Researcher: The target is glucose-1-phosphate adenylyltransferase from Mesangiospermae.

Target sequence: MYTSRRNLPPSMVNNSKITDSIISHGCFLDNCRIEHSVVGVRSRIGANVHLKDTVMLGADYYETDVERGELLAEGKVPIGIGENTTIQKCIIDKNARIGKNVTISNSEGVEEADRTSEGFYIRSGITIVLKNSVIADGLVI

Starting minibinder: MERLFDRLLRRIERGVARAKRKVRRKRISGHKRRRLLRMLSKLLLESRMFFAHMKRRYRAMGNPTERQLRDMAAFARLFADLVMQDIRDVANA

Modelled complex:
């Protein structure tokens, strides 16, 4: 019988640059750049990801290496942020599945958009990635 | 700006308190009750961390533009709205 749910392991940080950010317990950061952001518990951030001015609320559970492998083999997106993705001015809700080579920058300055069928919406120029949603590989916002 | 952050955090604190009372009264197993209460405590802790981060970011700004202040306020309000929805979801689980 476990006595506490508070005892997540420390985050694993590998070859990453972190500036003025909060990194919660239980994260895996691999060759990424995180600045002015909050990274919630159990977050997995892939290689060459740039996260800026963003809150990532994290995940409720981990996917095993086997589960992740099966998802990727089927062309699906695991929980977390796939490699080579760039995100700024975003709130990423829990258990979001953000693919590889995604760009969330709102470079066109869209103030309001309902794109929930694609897993996100925009309010006041801020991109909100929905809880449990999938952001397809290669999406540019 | 810091008064906005304090007001938003207070809203979340009150929401968590109400949700915890509701969970304590539910006809559910002791195991489920403890899990839901723990989830609410985590939401509160995460919210406190977020607003501490926002205050630090605000204080580090020298002479922020009106656009920067509006963006910061919008970000904080949207975060609070998302957390309040999570609180309601846990309370109704």
């Amino acid at each position: 019988m476990y006595t506490s749910r508070r005892n997540l392991p420390p985050s694993m940080v590998n070859n990453s640059k972190i500036t003025d950010s909060i990194i919660s317990h239980g994260c895996f950061l691999d060759n990424c750049r995180i600045e002015h952001s909050v990274v919630g518990v159990r977050s997995r951030i892939g290689a060459n990801v740039h996260l800026k001015d963003t809150v990532m609320l994290g995940a409720d559970y981990y996917e095993t290496d086997v589960e992740r492998g099966e998802l990727l083999a089927e062309g699906k997106v695991p929980i977390g942020i796939g490699e080579n993705t760039t995100i700024q001015k975003c709130i990423i809700d829990k258990n979001a599945r953000i693919g590889k080579n995604v760009t969330i920058s709102n470079s066109e300055g869209v103030e309001e958009a309902d794109r929930t069928s694609e897993g996100f919406y925009i309010r006041s120029g801020i991109t909100i990635v929905l809880k449990n949603s999938v952001i397809a590989d290669g999406l540019v916002i | 700006m810091e008064r906005l952050f304090d007001r938003l955090l207070r809203r979340i604190e009150r929401g968590v308190a109400r949700a915890k009372r509701k969970v304590r009264r539910k006809r559910i197993s002791g195991h489920k009750r403890r899990r839901l209460l723990r989830m609410l405590s985590k939401l509160l802790l995460e919210s406190r961390m977020f607003f501490a981060h926002m205050k630090r970011r605000y204080r580090a700004m020298g002479n922020p533009t009106e656009r920067q202040l509006r963006d910061m306020a919008a970000f904080a309000r949207l975060f609070a709205d998302l957390v309040m929805q999570d609180i309601r979801d846990v309370a109704n689980a």

Modeller: All structures and binding effects here come from computation, not measurement.

Researcher: The first mutant changes the binder's R to Y at position 57, in helix 2, and D to L at position 86, in helix 3. What happens?

Modeller: The pair is predicted to strongly destabilize the complex relative to the starting design, our reference. R57 forms a hydrogen bond to the target's H36 and a salt bridge with its D53, while D86 pairs with its K131. Both charges disappear, but the mutant cannot be placed reliably, and neither change can be blamed alone.

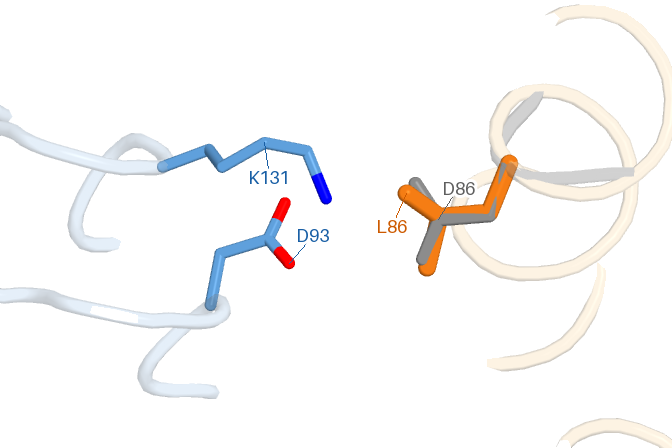
D to L at position 86, overlaid on the reference pose, with the old side chain gray, the new one orange and target D93 and K131 blue. The close-ups each come from a single predicted structure, whose polar contacts are dashed; the text counts only contacts that most of the models share.

Researcher: What about A to Y at position 74, in helix 3?

Modeller: Strong destabilization is predicted. A74 only grazes the target's S124 and I126. Tyrosine may not fit there, though its binding geometry is too uncertain to tell.

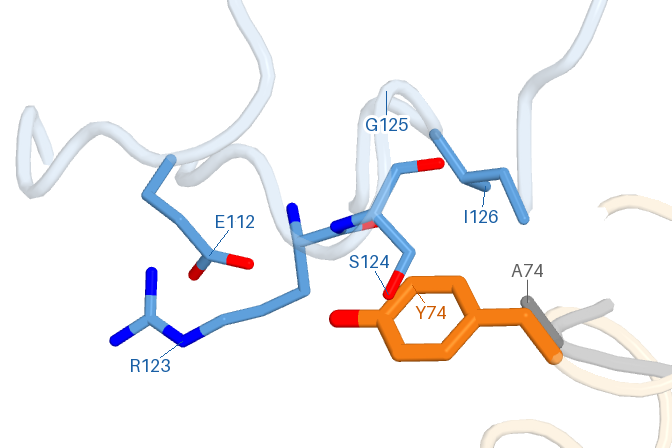
A to Y at position 74, overlaid on the reference pose, near target S124 and I126.

Researcher: And L to F at position 82, further along that helix?

Modeller: This is predicted to destabilize the complex severely. L82 rests against the target's I91. The ring instead meets target L57, D93 and I128, and the binder's F79 loses L57, suggesting that the extra bulk displaces a neighbour.

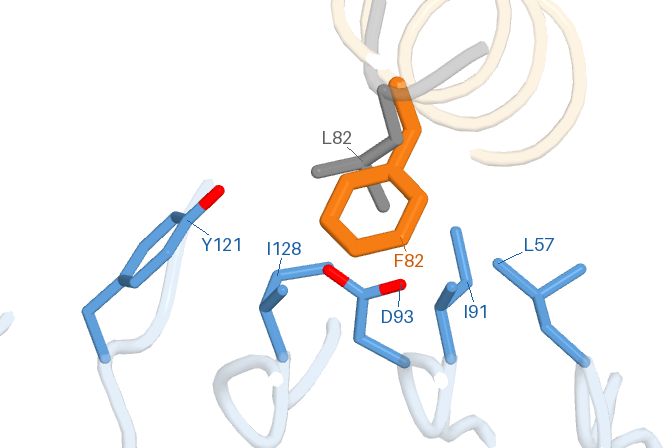
L to F at position 82, among target L57, I91, D93 and I128.

Researcher: Suppose D to Y at position 71, also in helix 3, accompanies L to Y at position 82?

Modeller: Together they are predicted to destabilize it greatly. Position 71 trades a salt bridge with target K89 for glancing contacts, while position 82 shifts from target I91 to D93 and I128. Either change could be responsible.

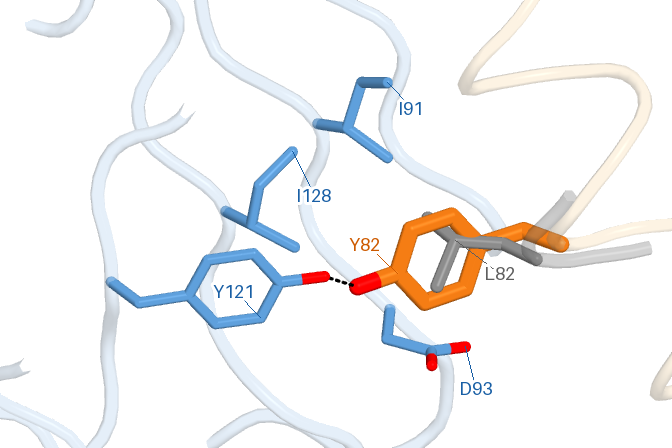
L to Y at position 82, beside target I91, D93 and I128.

Researcher: How does L to H at position 82 fare?

Modeller: It is predicted to destabilize the complex, though less than phenylalanine. Histidine gains a hydrogen bond to target D93 but leaves I91, and the binder's F79 again loses target L57. The polar bond may partly offset the cost of a ring.

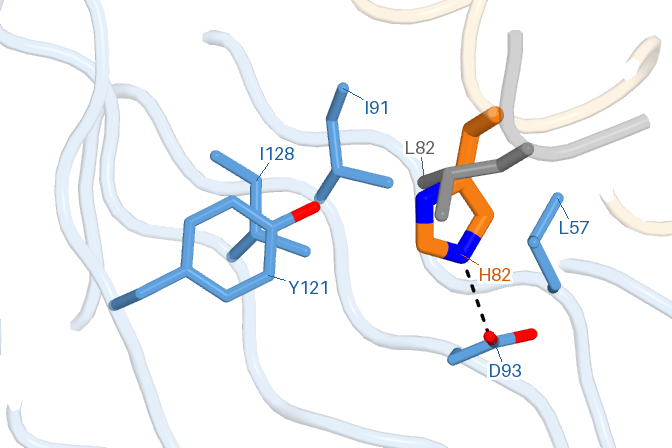
L to H at position 82, with target L57, I91 and D93.

Researcher: In helix 2, what does F to L at position 50 do?

Modeller: The prediction is a less stable complex. Leucine keeps the contact with target V55 and adds V38, but the binder's M49 loses target I22 and its H53 loses target S37. The ring may help seat this stretch of helix.

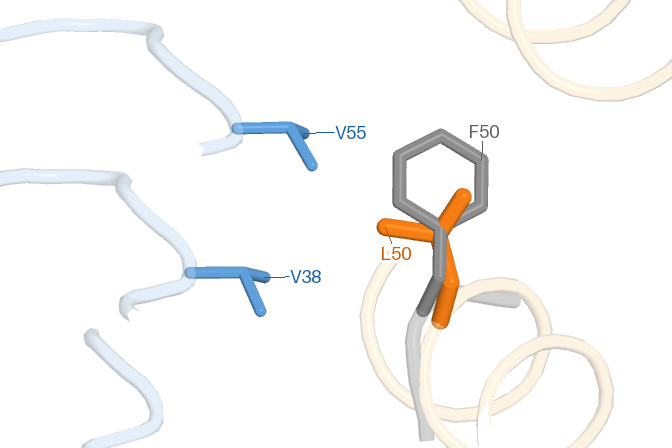
F to L at position 50, against target V38 and V55.

Researcher: And F to L at position 79, in helix 3?

Modeller: That is predicted to stabilize the complex, and the mutant becomes the reference. Leucine retains target V55 and exchanges L57 for I91, while the binder's F50 gains target V38 and L57. The smaller side chain seems to let the two helices share this hydrophobic surface better.

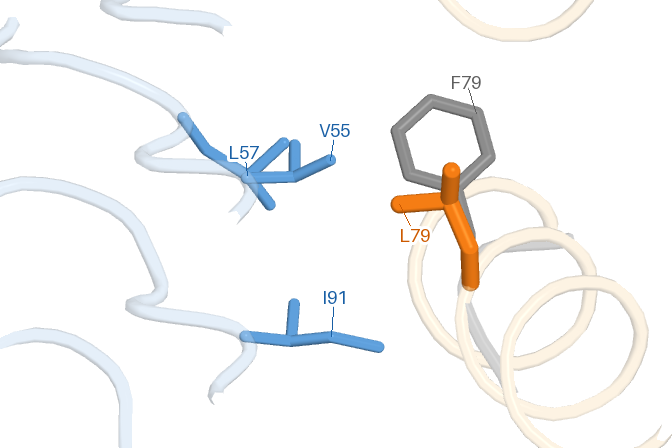
F to L at position 79, near target V55, L57 and I91.

Researcher: What follows from H to Y at position 53, in helix 2?

Modeller: It is predicted to destabilize the complex. H53 lies against target I22, H36, S37 and V38, with a hydrogen bond to the H36 backbone. Tyrosine also bonds to the backbone of target D20 and S37, but the binder's R57 moves its bond to the H36 backbone, and its L79 loses target V55. Those disturbances may outweigh the added bonds.

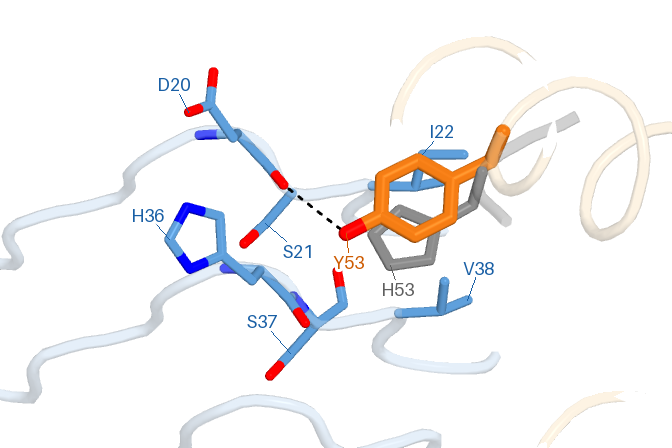
H to Y at position 53, with target D20, I22, H36, S37 and V38.

Researcher: What about L to W at position 78, in helix 3?

Modeller: A large destabilization is predicted. L78 nestles against target R123, I126 and I128. Tryptophan is plausibly too big, although no dependable bound arrangement emerges to confirm that.

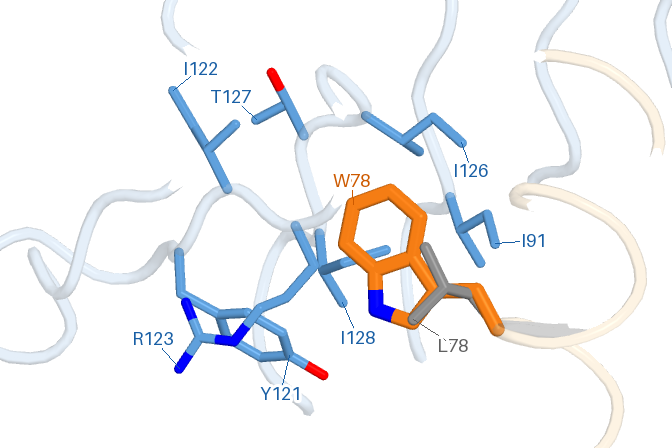
L to W at position 78, overlaid on the reference pose, near target R123, I126 and I128.

Researcher: And K to D at position 42, in helix 2?

Modeller: This change is predicted to stabilize the complex, so it joins L79 in the reference. Lysine sits near the target's positive R42 and K94, and reversing the charge probably relieves repulsion. Aspartate hydrogen-bonds to target Y2, which the binder's R35 and M39 now also touch, although its L82 loses target I91 and I128.

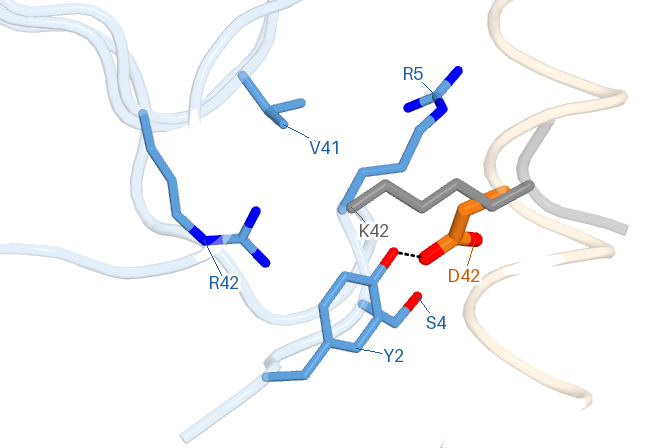
K to D at position 42, beside target Y2 and R42.

Researcher: How about F to L at position 75, in helix 3?

Modeller: The complex is predicted to be destabilized. F75 spans target T54, V55, C90, I91 and I126, whereas leucine reaches only I91, apparently covering too little of these strands. The salt bridge from binder E46 to target K94 also goes.

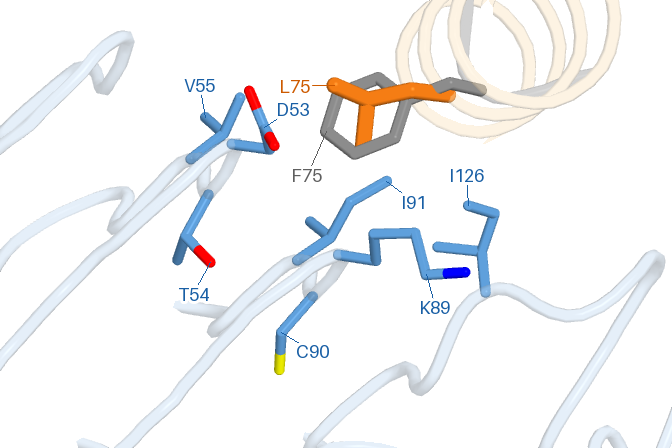
F to L at position 75, over target T54, V55, C90, I91 and I126.

Researcher: What does L to F at position 43, in helix 2, do?

Modeller: Predicted stability hardly moves, so the reference stays. The ring lies against target K94, which leucine only brushes, while the binder's R38 loses target S4.

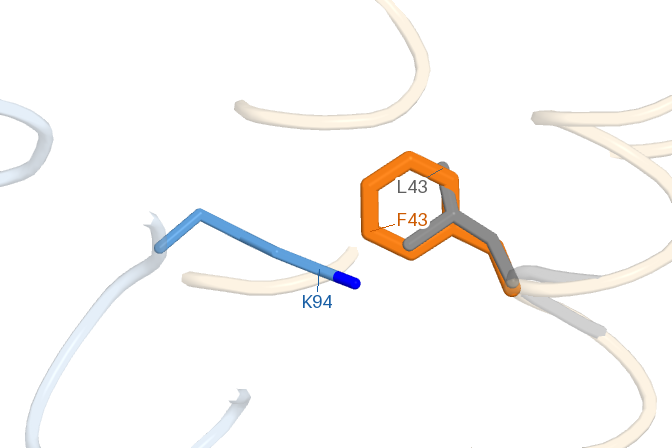
L to F at position 43, next to target K94.

Researcher: And F to M at position 75 with D to N at position 86?

Modeller: The pair is predicted to be roughly neutral and is not kept. Methionine holds target I91 and I126 and adds K89, but gives up T54, V55 and C90. Asparagine hydrogen-bonds to target D93 and K131, replacing a repulsion and a salt bridge respectively. One change could be masking the other.

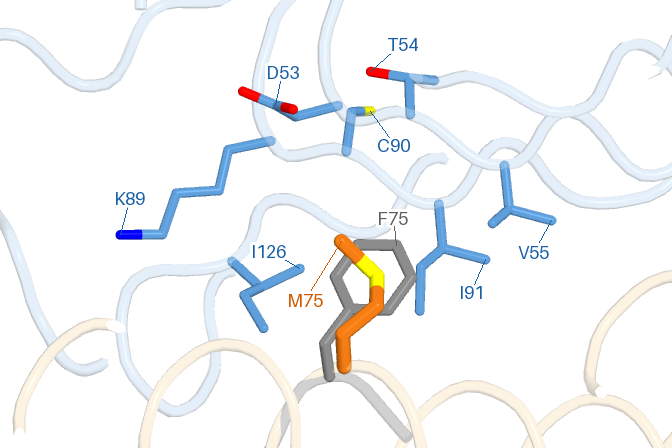
F to M at position 75, near target V55, K89, I91 and I126.

Researcher: What about R to H at position 38, in helix 2?

Modeller: It is predicted to leave stability much the same, and arginine stays. R38 touches target S4 but lies near the positive R6, while histidine merely skims target Y2. Lost packing and relieved repulsion may cancel.

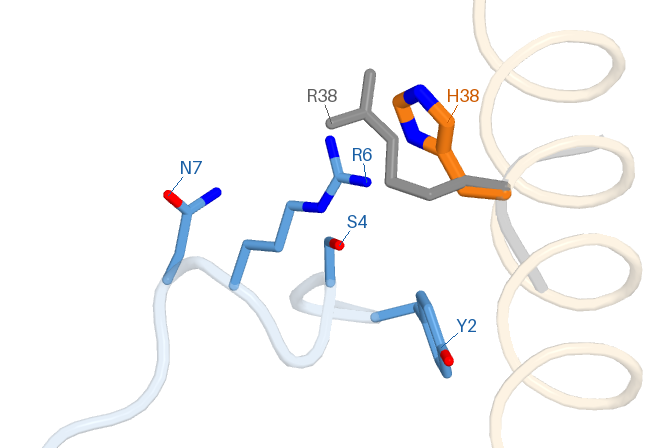
R to H at position 38, with target Y2, S4 and R6.

Researcher: Suppose L to F at position 79 comes with L to V at position 82?

Modeller: The combination is predicted to stabilize the complex and becomes the reference. The restored F79 keeps target V55 and moves from I91 to L57. Position 82 does the opposite, leaving target L57 for I91 while keeping D93. Compact valine may make room for the ring, but neither change is tested alone in this background.

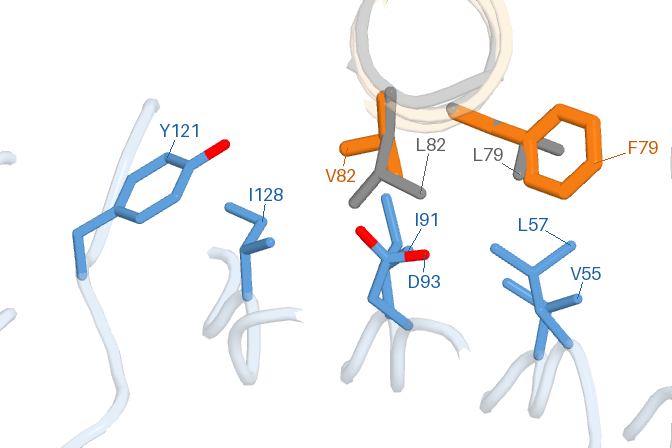
L to F at position 79 and L to V at position 82, among target V55, L57, I91 and D93.

Researcher: And L to A at position 78?

Modeller: No appreciable shift in stability is predicted, so leucine remains. Alanine keeps target R123 but loses I126. A new salt bridge from binder D81 to target R123 may compensate.

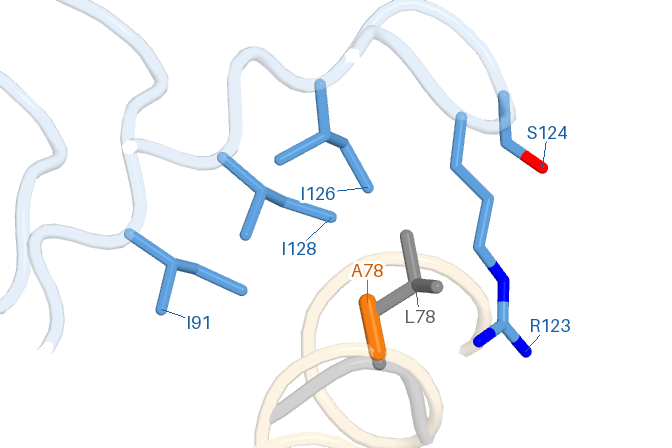
L to A at position 78, beside target R123 and I126.

Researcher: How does E to A at position 46, in helix 2, fare?

Modeller: The complex is predicted to be about as stable, and the reference holds. E46 contacts target G40 and L57 and hydrogen-bonds to the V41 backbone, whereas alanine scarcely reaches L57. The contacts do not explain why this costs so little.

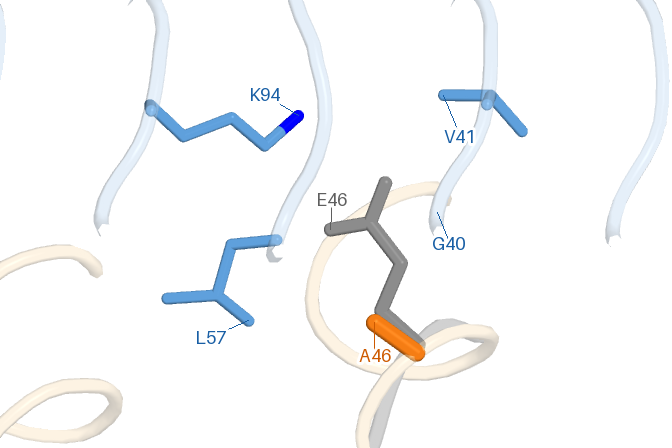
E to A at position 46, near target G40, V41 and L57.

Researcher: What about M to Q at position 54, in helix 2, with R to K at position 67, in helix 3?

Modeller: They are predicted neither to stabilize nor to destabilize the complex, and are not carried forward. Neither position engages the target consistently, before or after.

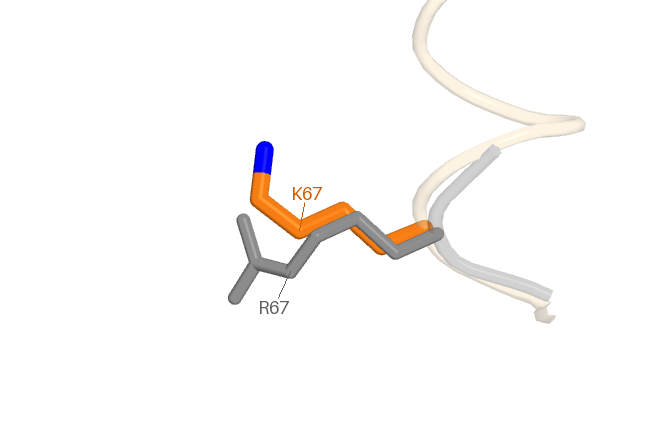
R to K at position 67, with no target residue close enough to draw.

Researcher: Which design is best overall?

Modeller: The one with K to D at position 42 and L to V at position 82, position 79 having returned to phenylalanine. Its complex is predicted to be far more stable than the starting one, with a confidently modelled interface where binder D42 forms a salt bridge with target R42.

Final sequence: MERLFDRLLRRIERGVARAKRKVRRKRISGHKRRRLLRMLSDLLLESRMFFAHMKRRYRAMGNPTERQLRDMAAFARLFADVVMQDIRDVANA

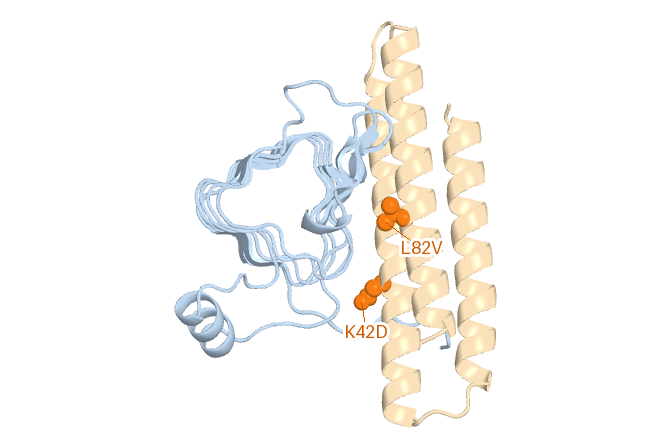
The whole final complex, with the target pale blue, the binder pale orange and side chains that differ from the start as orange spheres.

Researcher: So what does this target want from a binder?

Modeller: The predictions favor hydrophobic coverage of the target's strands around V55, I91 and I126, with phenylalanine over leucine at binder positions 50 and 75. Positions 79 and 82 are best chosen together, with phenylalanine beside valine the preferred pair. Histidine beats tyrosine at 53, and aspartate beats lysine at 42, near the target's positive loops. The best design also keeps salt bridges from R57 and D86 to target D53 and K131, though their separate value is untested.

Binder positions 38, 43 and 46 tolerate the changes tried, and 78 accepts alanine. The predictions argue against bulky rings at 74, 78 and 82, and against gaining hydrogen bonds at the expense of neighbouring packing.